Editing an antibody Fv against a terminase

The surface this antibody covers on the terminase from Pseudomonadota is mostly helical, with short connecting loops, and mixes nonpolar, polar and positively charged side chains. All structures and binding effects described here come from computation, and none has been measured in the laboratory.

Target sequence: MNQQDVEDWENEFTAKQRAFVREYLIDLNATQASIRAGYSARTAAEQSSRLLRNVKVAAAISAAQKLMAQRTNITA

Starting Fv: VH: QVQLQQSGAELVRPGTSVKISCKASGYNFTGVFMGWVKQRPGHGLEWIGDILPSESLINYNEKFKGKATLTADTSSSTAYMQLSSLTSEDSAVYFCATLPGLESYWGQGTTLTVSS VL: DIQMTQSSSSFSVSLGDRTTITCKASEDIDDNIAWFQQKPGNAPRLLISGVDTLQTGVPSRFSGSGSGKDYTLSITSLQTEDVATYYCQQAGGDPITFGGGTKLEIK

A model of the two together, with the target as the first chain:
């Protein structure tokens, strides 16, 4: 990820949204990812649903998963 | 290729219940929210609710709480919506659909007719 | 709920013309919009996700624009296969809501 990609990422997303994307990619557990990202445990189910339906968040997750799949195929 | 295949049309009496199925293939069923949409002539499209099968995480549109019950069976990759206490207002076409985002896939629709 | 108001319930448009369909959200939806095409007897088809991301297989004559509360779907050089009803959808707030639909007809 080059410097321009990092700046675009930070400009497009809130800190909590960025944290959710990183945490979700660890274990694909939306509720726990939202809690680890700093959203309230009481409302984590609603927050994870809202986050996963956010078009920008969904695109970031999809892009990261594609990159991870490419790296796995290269190293295999 | 992603495919959502819904159960067939239903003709039922008021006061009964119906369970509509949506069988998924071609993607990670357990990790993607499955939503349900109601369409009646003159009323457009209404989001009923959605379910994330892996966590059994369910969100309802408040309008449909008590009317709709969402479940999923990960072993068969099938989502279900049960509609209870049926009235003529429940007559509609119902779609299952993956949540909107970069891609959104829809079932073919299930026509429900509630006839007295 | 966030209301989505589409510019009209129907248009009659000549083949080859440009047409636009607008959606106004009752609240800022931060580009969390999608546009769907529906033909009779079929499920809705996603055309554009977000403001301007054209889906695979959708002709380039479709485009989107907007921000905040105001969003637009544009069709240039209208074709006979574009006769359909068009819906906007927001996912910026709960519940997900749709516009009332715009039926596009050929003059």
């Amino acid at each position: 990820m080059n410097q321009q990609d990092v700046e675009d990422w930070e400009n497009e997303f809130t800190a909590k949204q960025r944290a959710f994307v990183r945490e979700y990619l660890i274990d694909l557990n939306a509720t726990q990812a939202s809690i680890r990202a700093g959203y309230s445990a009481r409302t984590a189910a609603e927050q994870s649903s809202r986050l996963l339906r956010n078009v920008k968040v969904a695109a970031a997750i999809s892009a990261a998963q594609k990159l991870m799949a490419q790296r796995t195929n290269i190293t295999a | 290729q992603v495919q959502l295949q819904q159960s067939g049309a239903e003709l039922v009496r008021p006061g009964t219940s119906v369970k509509i199925s949506c069988k998924a293939s071609g993607y990670n069923f357990t990790g993607v929210f499955m939503g349900w949409v109601k369409q009646r002539p003159g009323h457009g499209l209404e989001w009923i609710g959605d379910i994330l099968p892996s966590e059994s995480l369910i969100n309802y549109n408040e309008k449909f709480k008590g009317k709709a019950t969402l479940t999923a069976d990960t072993s068969s990759s099938t989502a279900y919506m049960q509609l209870s206490s049926l009235t003529s207002e429940d007559s509609a076409v119902y779609f299952c659909a993956t949540l909107p985002g970069l891609e959104s896939y829809w079932g073919q629709g299930t026509t429900l007719t509630v006839s007295s | 709920d966030i209301q989505m108001t589409q510019s009209s319930s129907s248009f009659s448009v000549s083949l080859g013309d440009r047409t636009t369909i607008t959606c106004k959200a009752s609240e800022d939806i931060d580009d969390n919009i999608a546009w769907f095409q529906q033909k009779p007897g079929n499920a809705p088809r996603l055309l554009i996700s977000g403001v301007d991301t054209l889906q695979t297989g959708v002709p380039s004559r479709f485009s989107g624009s907007g921000s905040g509360k105001d969003y637009t779907l544009s069709i240039t050089s209208l074709q006979t296969e574009d006769v359909a009803t068009y819906y906007c959808q927001q996912a910026g707030g709960d519940p997900i809501t749709f516009g009332g639909g715009t039926k596009l007809e050929i003059k």

Residues are numbered sequentially along each chain, without an antibody numbering scheme. Each design is made from, and compared with, the best one so far, called the template.

1. Heavy-chain p.Leu99Glu replaces a CDR-H3 leucine lying against target Arg53. The variant is predicted to perform far worse than the template and has no reliable pose. Glutamate might seem a natural partner for arginine, but a charge here may cost more to bury than it repays.

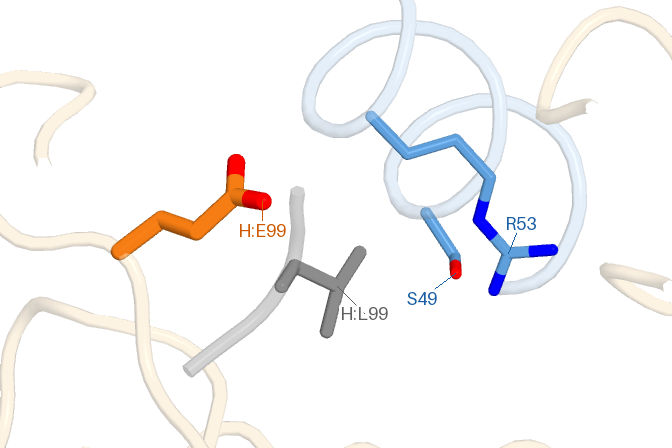
Heavy-chain p.Leu99Glu laid onto the earlier pose near target Ser49 and Arg53, with the old side chain gray, the new one orange and target residues blue. Throughout, dashed lines are the polar contacts of just the one model drawn; the text counts only contacts that most of the models share.

2. Heavy-chain p.Asp50Ser/p.Leu57Ile/p.Leu102Arg alters an aspartate salt-bridged to target Arg53 and leucines touching target Ala45 and Ala59, respectively. The predicted outcome is a large loss of affinity. No dependable placement emerges. Removing the salt bridge and bringing arginine to a nonpolar contact are both plausible causes.

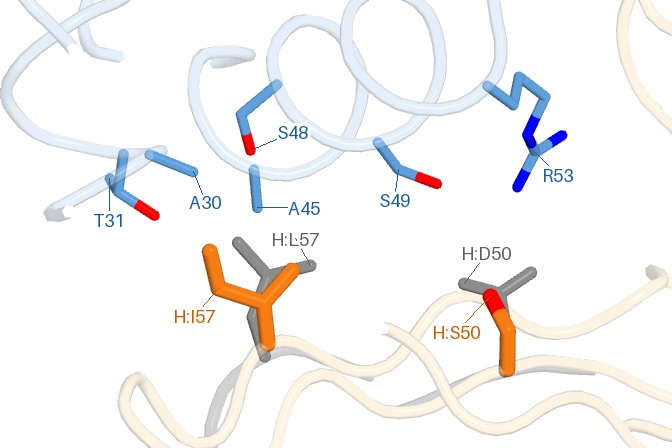
Heavy-chain p.Leu57Ile/p.Asp50Ser laid onto the earlier pose, with target Ala45, Ser49 and Arg53.

3. Light-chain p.Asn32Tyr changes a CDR-L1 asparagine that rests against target Asn54 and hydrogen-bonds to the backbone of target Val55. The modelled association seems to deteriorate, and the pose becomes uncertain. The bulky ring probably cannot reproduce the short amide's backbone bond.

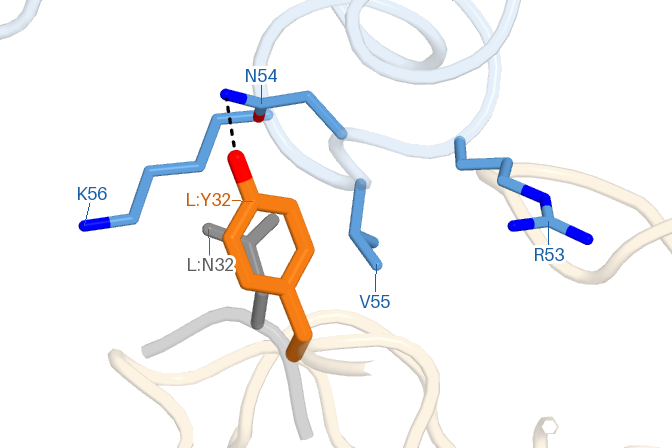
Light-chain p.Asn32Tyr beside target Asn54, Val55 and Lys56.

4. Heavy-chain p.Pro100Asn replaces a CDR-H3 proline with no steady target contact. It produces a predicted gain in binding and enters the template. The asparagine only grazes target Leu52 and Ala58, but heavy-chain Leu102 now also reaches target Ala58. Releasing proline's backbone constraint may let the loop settle better.

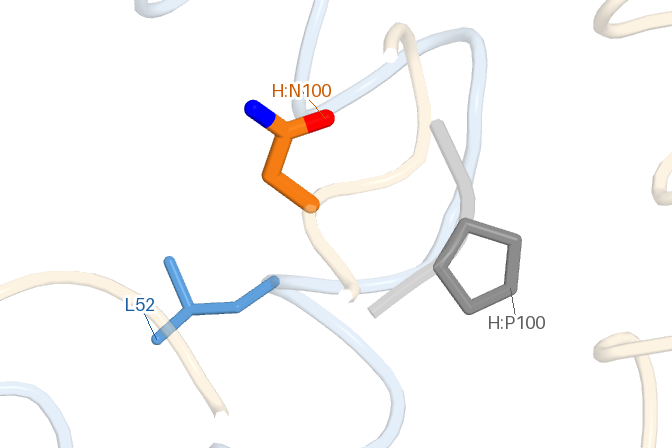
Heavy-chain p.Pro100Asn near target Leu52, with the old binder laid onto the new pose.

5. Heavy-chain p.Glu55Asp/p.Asn59Tyr/p.Leu99Ile shortens a glutamate that touches target Asn29 and Ala30 and hydrogen-bonds to the backbone of target Ala30 and Thr31 and the latter's side chain. The asparagine bonds to target Ser49, and the leucine meets target Arg53. The complex is predicted to be much weaker, with no trustworthy pose. Aspartate may fall short of glutamate's partners, although the other edits could also contribute.

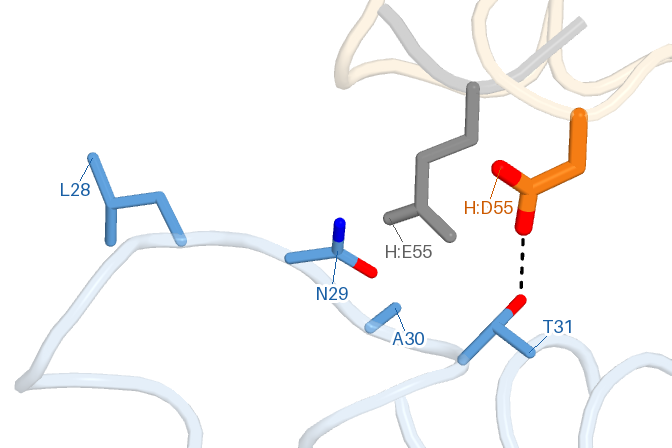
Heavy-chain p.Glu55Asp beside target Asn29, Ala30 and Thr31.

6. Heavy-chain p.Gly101Asn/p.Leu102Gln replaces a glycine skimming target Arg53, Val55 and Ala58 and the leucine covering target Ala58 and Ala59. The computed consequence for complex formation is a loss. The asparagine bonds to the backbone of target Arg53, the glutamine moves to target Ser62, and light-chain Asn32 shifts its packing from target Asn54 to Val55. The new bond may not make up for uncovering the alanines.

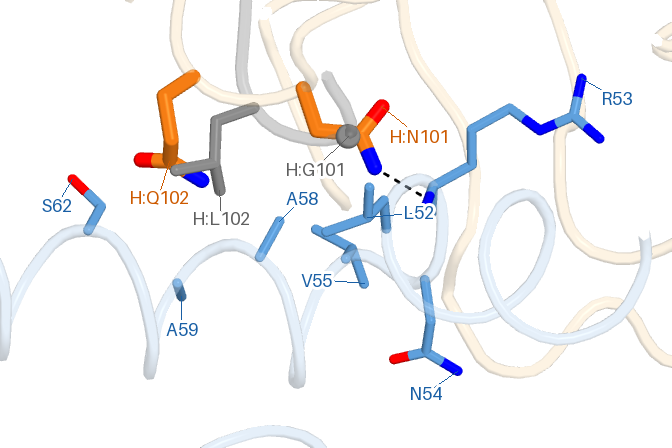
Heavy-chain p.Leu102Gln/p.Gly101Asn with target Arg53, Ala58, Ala59 and Ser62.

7. Light-chain p.Asp94Leu removes a CDR-L3 aspartate salt-bridged to target Arg50 and Arg53. The variant is predicted to perform on par with the template, which stays unchanged. Leucine lies against the same arginines. Their side chains have long nonpolar stems, so packing plausibly compensates for the lost charge pairing.

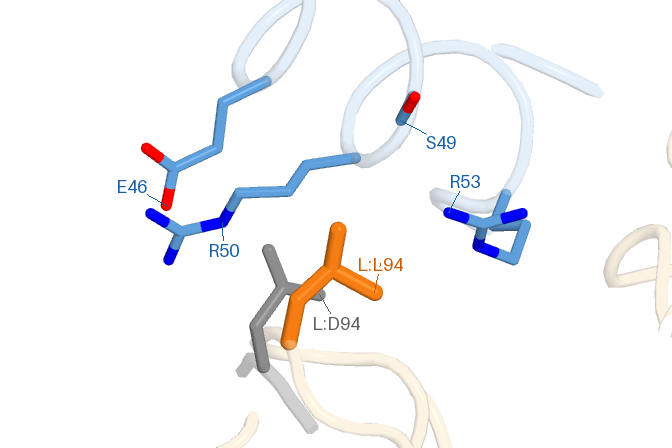
Light-chain p.Asp94Leu with target Arg50 and Arg53.

8. Heavy-chain p.Gly31Thr/light-chain p.Ile96Leu changes residues that, in the template, only brush target Tyr24 and Arg53, respectively. The predicted outcome is a gain of affinity, and both edits are kept. The threonine meets target Leu28, and the leucine sits more fully against target Arg53. Either improvement in packing could explain the gain.

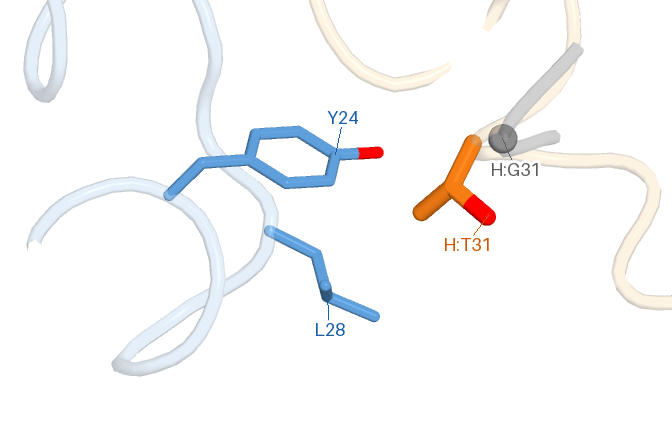
Heavy-chain p.Gly31Thr near target Tyr24 and Leu28.

9. Light-chain p.Leu96Asn swaps that leucine on target Arg53 for a polar residue of similar size. Association seems to deteriorate in the model. The asparagine hardly reaches the arginine, and a new contact between light-chain Asp31 and target Lys56 does not compensate. This position appears to need nonpolar surface.

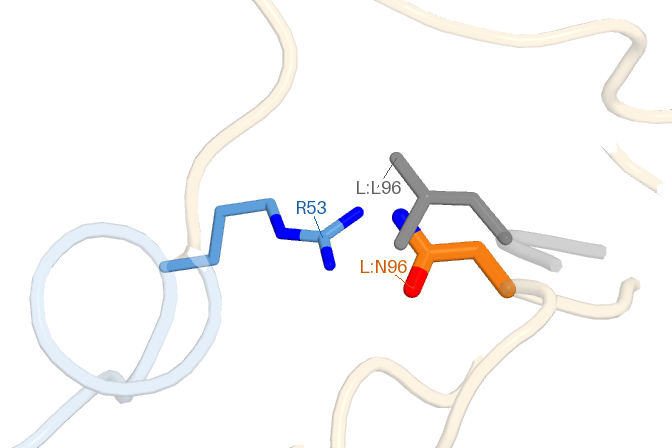
Light-chain p.Leu96Asn beside target Arg53.

10. Heavy-chain p.Asn59Glu/light-chain p.Asp30Glu/p.Leu96Asp changes the hydrogen-bond partner of target Ser49, a salt-bridge partner of target Lys56 and the leucine on target Arg53. Together they produce a large predicted loss in binding, leaving the pose unresolved. The added acids may crowd heavy-chain Asp50 and light-chain Asp94 around target Arg53, but no edit can be blamed alone.

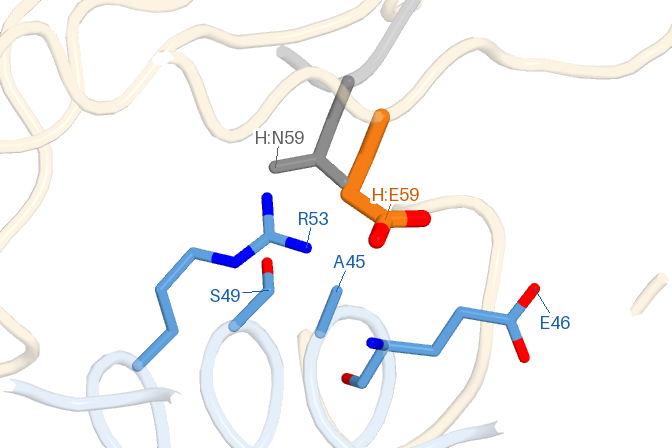
Heavy-chain p.Asn59Glu with target Glu46, Ser49 and Arg53.

11. Heavy-chain p.Asn28Val/p.Glu55Lys replaces an asparagine without steady contact and the glutamate bonded to target Ala30 and Thr31. The complex is expected to be far weaker and cannot be placed with confidence. Lysine cannot accept hydrogen bonds as the carboxylate does, making it the likelier cause.

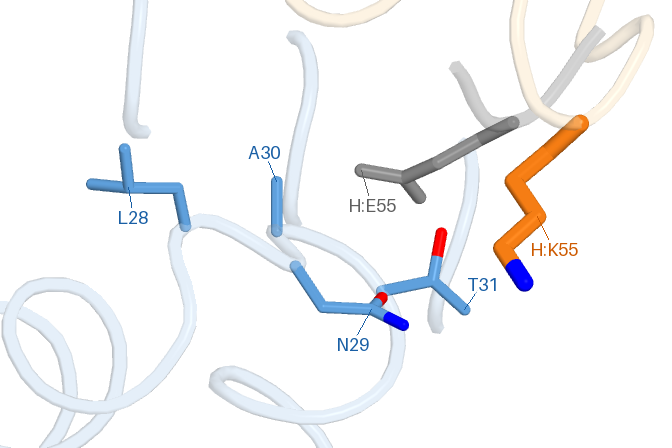
Heavy-chain p.Glu55Lys near target Asn29, Ala30 and Thr31.

12. Heavy-chain p.Glu55Ile/p.Gly101Ala changes the same glutamate and the glycine lightly touching target Arg53 and Val55. The predicted consequence is a large loss of binding, with no settled pose. Isoleucine's side chain forms no hydrogen bonds. Shortening, reversing and removing this charge all accompany large losses, which implicates the glutamate, although it is never edited alone.

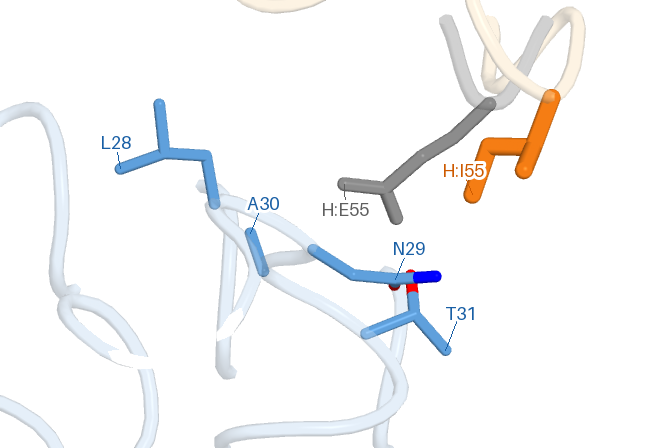
Heavy-chain p.Glu55Ile with target Asn29, Ala30 and Thr31.

13. Heavy-chain p.Asn28Leu/p.Asn59Phe replaces the asparagine lacking steady contact and the one bonded to target Ser49. The variant is predicted to perform worse than the template. The leucine grazes target Leu28, while the ring spreads over target Ala45, Glu46 and Ser49. Broader contact apparently does not replace the hydrogen bond.

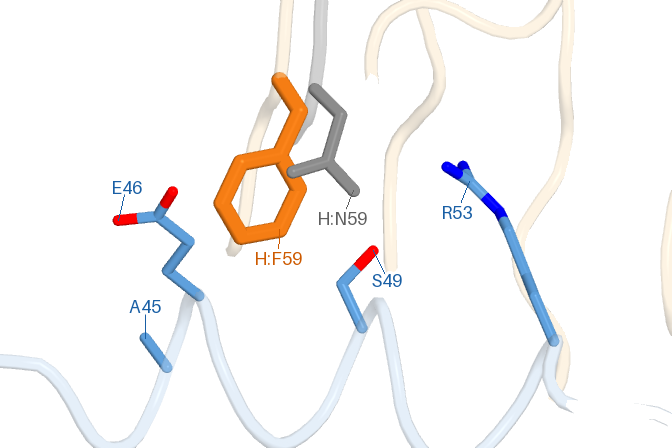
Heavy-chain p.Asn59Phe with target Ala45, Glu46 and Ser49.

14. Heavy-chain p.Ser54Lys/light-chain p.Asp94Leu changes a CDR-H2 serine with no steady contact and the aspartate now salt-bridged only to target Arg53. The predicted outcome is a gain of affinity, and both edits join the template. The lysine bonds to the backbone of target Asp27 and Leu28 and lies along the latter. The leucine and heavy-chain Phe33 both meet target Arg53. Since the light-chain edit alone was neutral on an earlier template, the lysine's reach to backbone carbonyls is the likelier explanation.

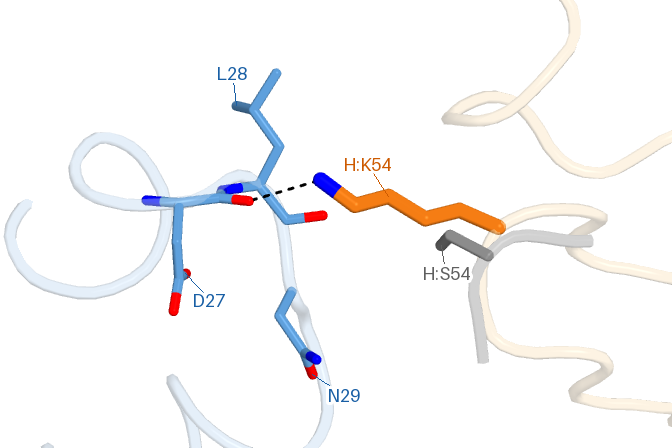
Heavy-chain p.Ser54Lys beside target Asp27, Leu28 and Asn29.

15. Heavy-chain p.Phe33Pro removes a CDR-H1 ring covering target Ser49, Leu52 and Arg53. The computed association seems to deteriorate. Proline keeps only the arginine contact, and light-chain Leu94 loses its packing there. Proline is probably too small to span this stretch of helix, and may also distort the loop.

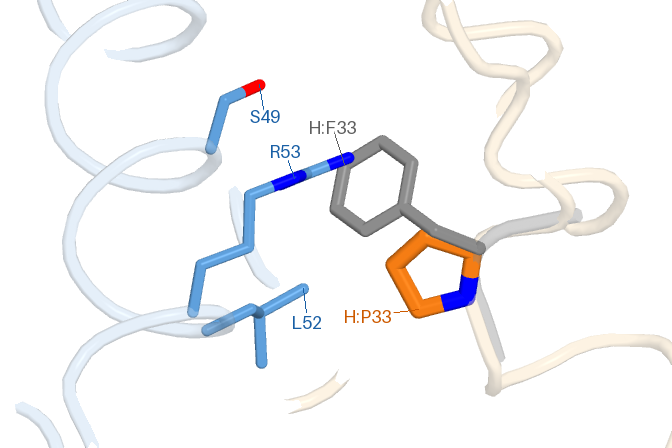
Heavy-chain p.Phe33Pro with target Ser49, Leu52 and Arg53.

16. Heavy-chain p.Thr31Pro/p.Leu52Thr/p.Leu57Lys alters residues that touch target Leu28, graze target Leu52 and touch target Ala45, respectively. The edits produce a predicted loss in binding. The proline keeps its contact, the new threonine has none, and the lysine adds bonds to target Thr31, Ser48 and Ser49. However, heavy-chain Lys54 loses its bond to target Leu28 while gaining contact with target Asn29, and heavy-chain Glu55 loses packing against target Ala30. Disturbing these neighbors may outweigh the new bonds.

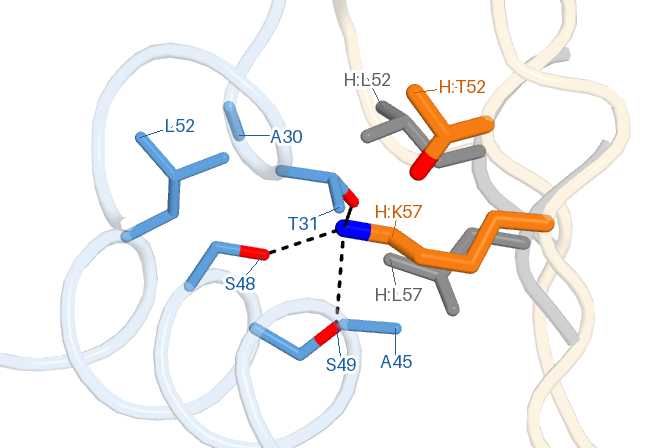
Heavy-chain p.Leu57Lys/p.Leu52Thr with target Thr31, Ala45, Ser48, Ser49 and Leu52.

17. Heavy-chain p.Leu57Ile/p.Leu102Ile/light-chain p.Pro95Ile replaces the leucine on target Ala45, the leucine on target Ala58 and Ala59, and a proline without steady contact. The complex is predicted to be tighter, and all three edits are carried forward. The heavy-chain isoleucines keep the same partners, and the light-chain one has no steady contact. Light-chain Leu94 trades packing against target Arg53 for a bond to it through its own backbone, and reaches target Glu46. Heavy-chain Lys54 stops lying along target Leu28. Removing the proline may reshape CDR-L3, but the contributions cannot be separated.

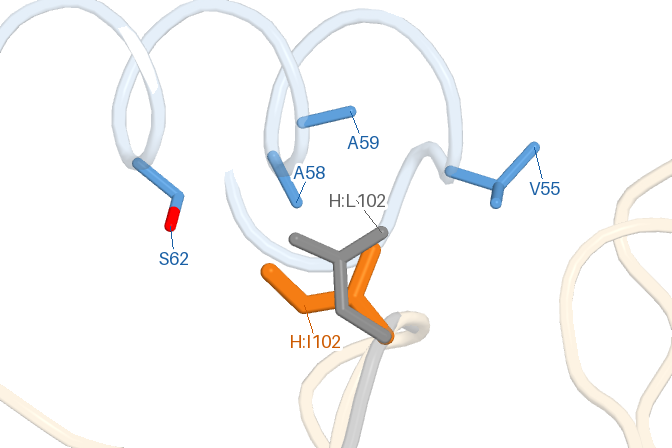
Heavy-chain p.Leu102Ile near target Ala58 and Ala59.

18. Heavy-chain p.Ile57Ser/p.Asn59Leu changes the residues touching target Ala45 and bonding to target Ser49. The predicted consequence for complex formation is a large loss. The serine only skims target Thr31 and Ala45, and the leucine only skims target Ser49 and Arg53. Giving up nonpolar cover and a hydrogen bond together probably loosens this side of CDR-H2.

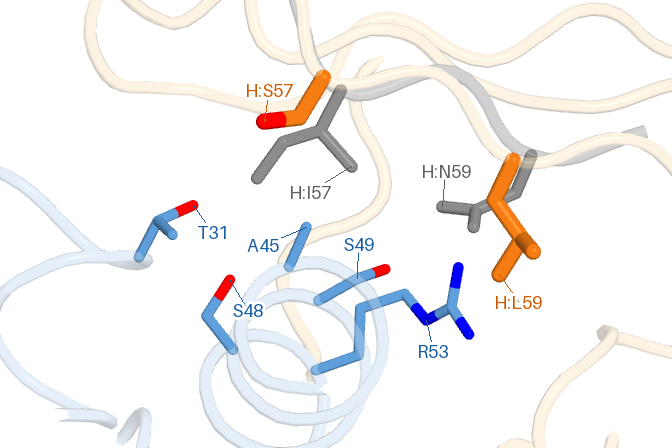
Heavy-chain p.Ile57Ser/p.Asn59Leu with target Ala45, Ser49 and Arg53.

Design 17 is the best overall, predicted to bind far better than the start, with a confidently modelled interface. It carries heavy-chain p.Gly31Thr/p.Ser54Lys/p.Leu57Ile/p.Pro100Asn/p.Leu102Ile and light-chain p.Asp94Leu/p.Pro95Ile/p.Ile96Leu.

Final Fv: VH: QVQLQQSGAELVRPGTSVKISCKASGYNFTTVFMGWVKQRPGHGLEWIGDILPKESIINYNEKFKGKATLTADTSSSTAYMQLSSLTSEDSAVYFCATLNGIESYWGQGTTLTVSS VL: DIQMTQSSSSFSVSLGDRTTITCKASEDIDDNIAWFQQKPGNAPRLLISGVDTLQTGVPSRFSGSGSGKDYTLSITSLQTEDVATYYCQQAGGLILTFGGGTKLEIK

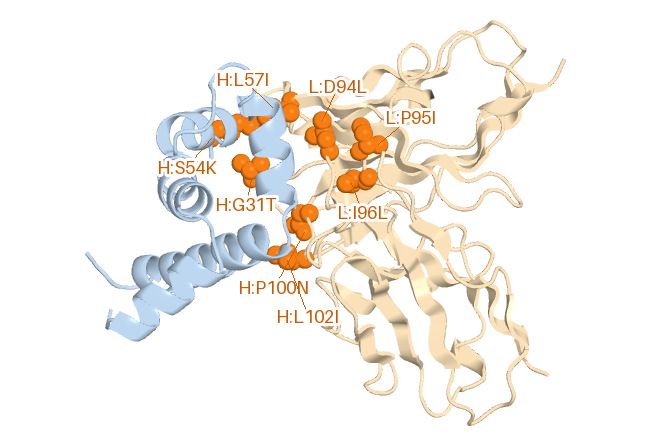
The whole final complex, with the target pale blue, the binder pale orange and side chains that differ from the start as orange spheres.

The predictions favor surrounding target Arg53 with a salt bridge from heavy-chain Asp50 and nonpolar packing from light-chain Leu96, while light-chain position 94 accepts either aspartate or leucine. They favor an aromatic ring at heavy-chain 33 over target Ser49 and Leu52, and branched aliphatic residues at heavy-chain 57 and 102 over the target's alanines. Heavy-chain Thr31 adds contact with target Leu28.

The favored polar contacts need the right reach: heavy-chain Lys54 to the backbone of target Asp27 and Leu28, heavy-chain Glu55 to target Ala30 and Thr31, heavy-chain Asn59 to target Ser49, and light-chain Asn32 to the backbone of target Val55. Several of these preferences rest on combined edits and remain inferences. The predictions argue against trading these hydrogen bonds for bulk, making the nonpolar contacts polar, and adding acids simply because target Arg53 is nearby.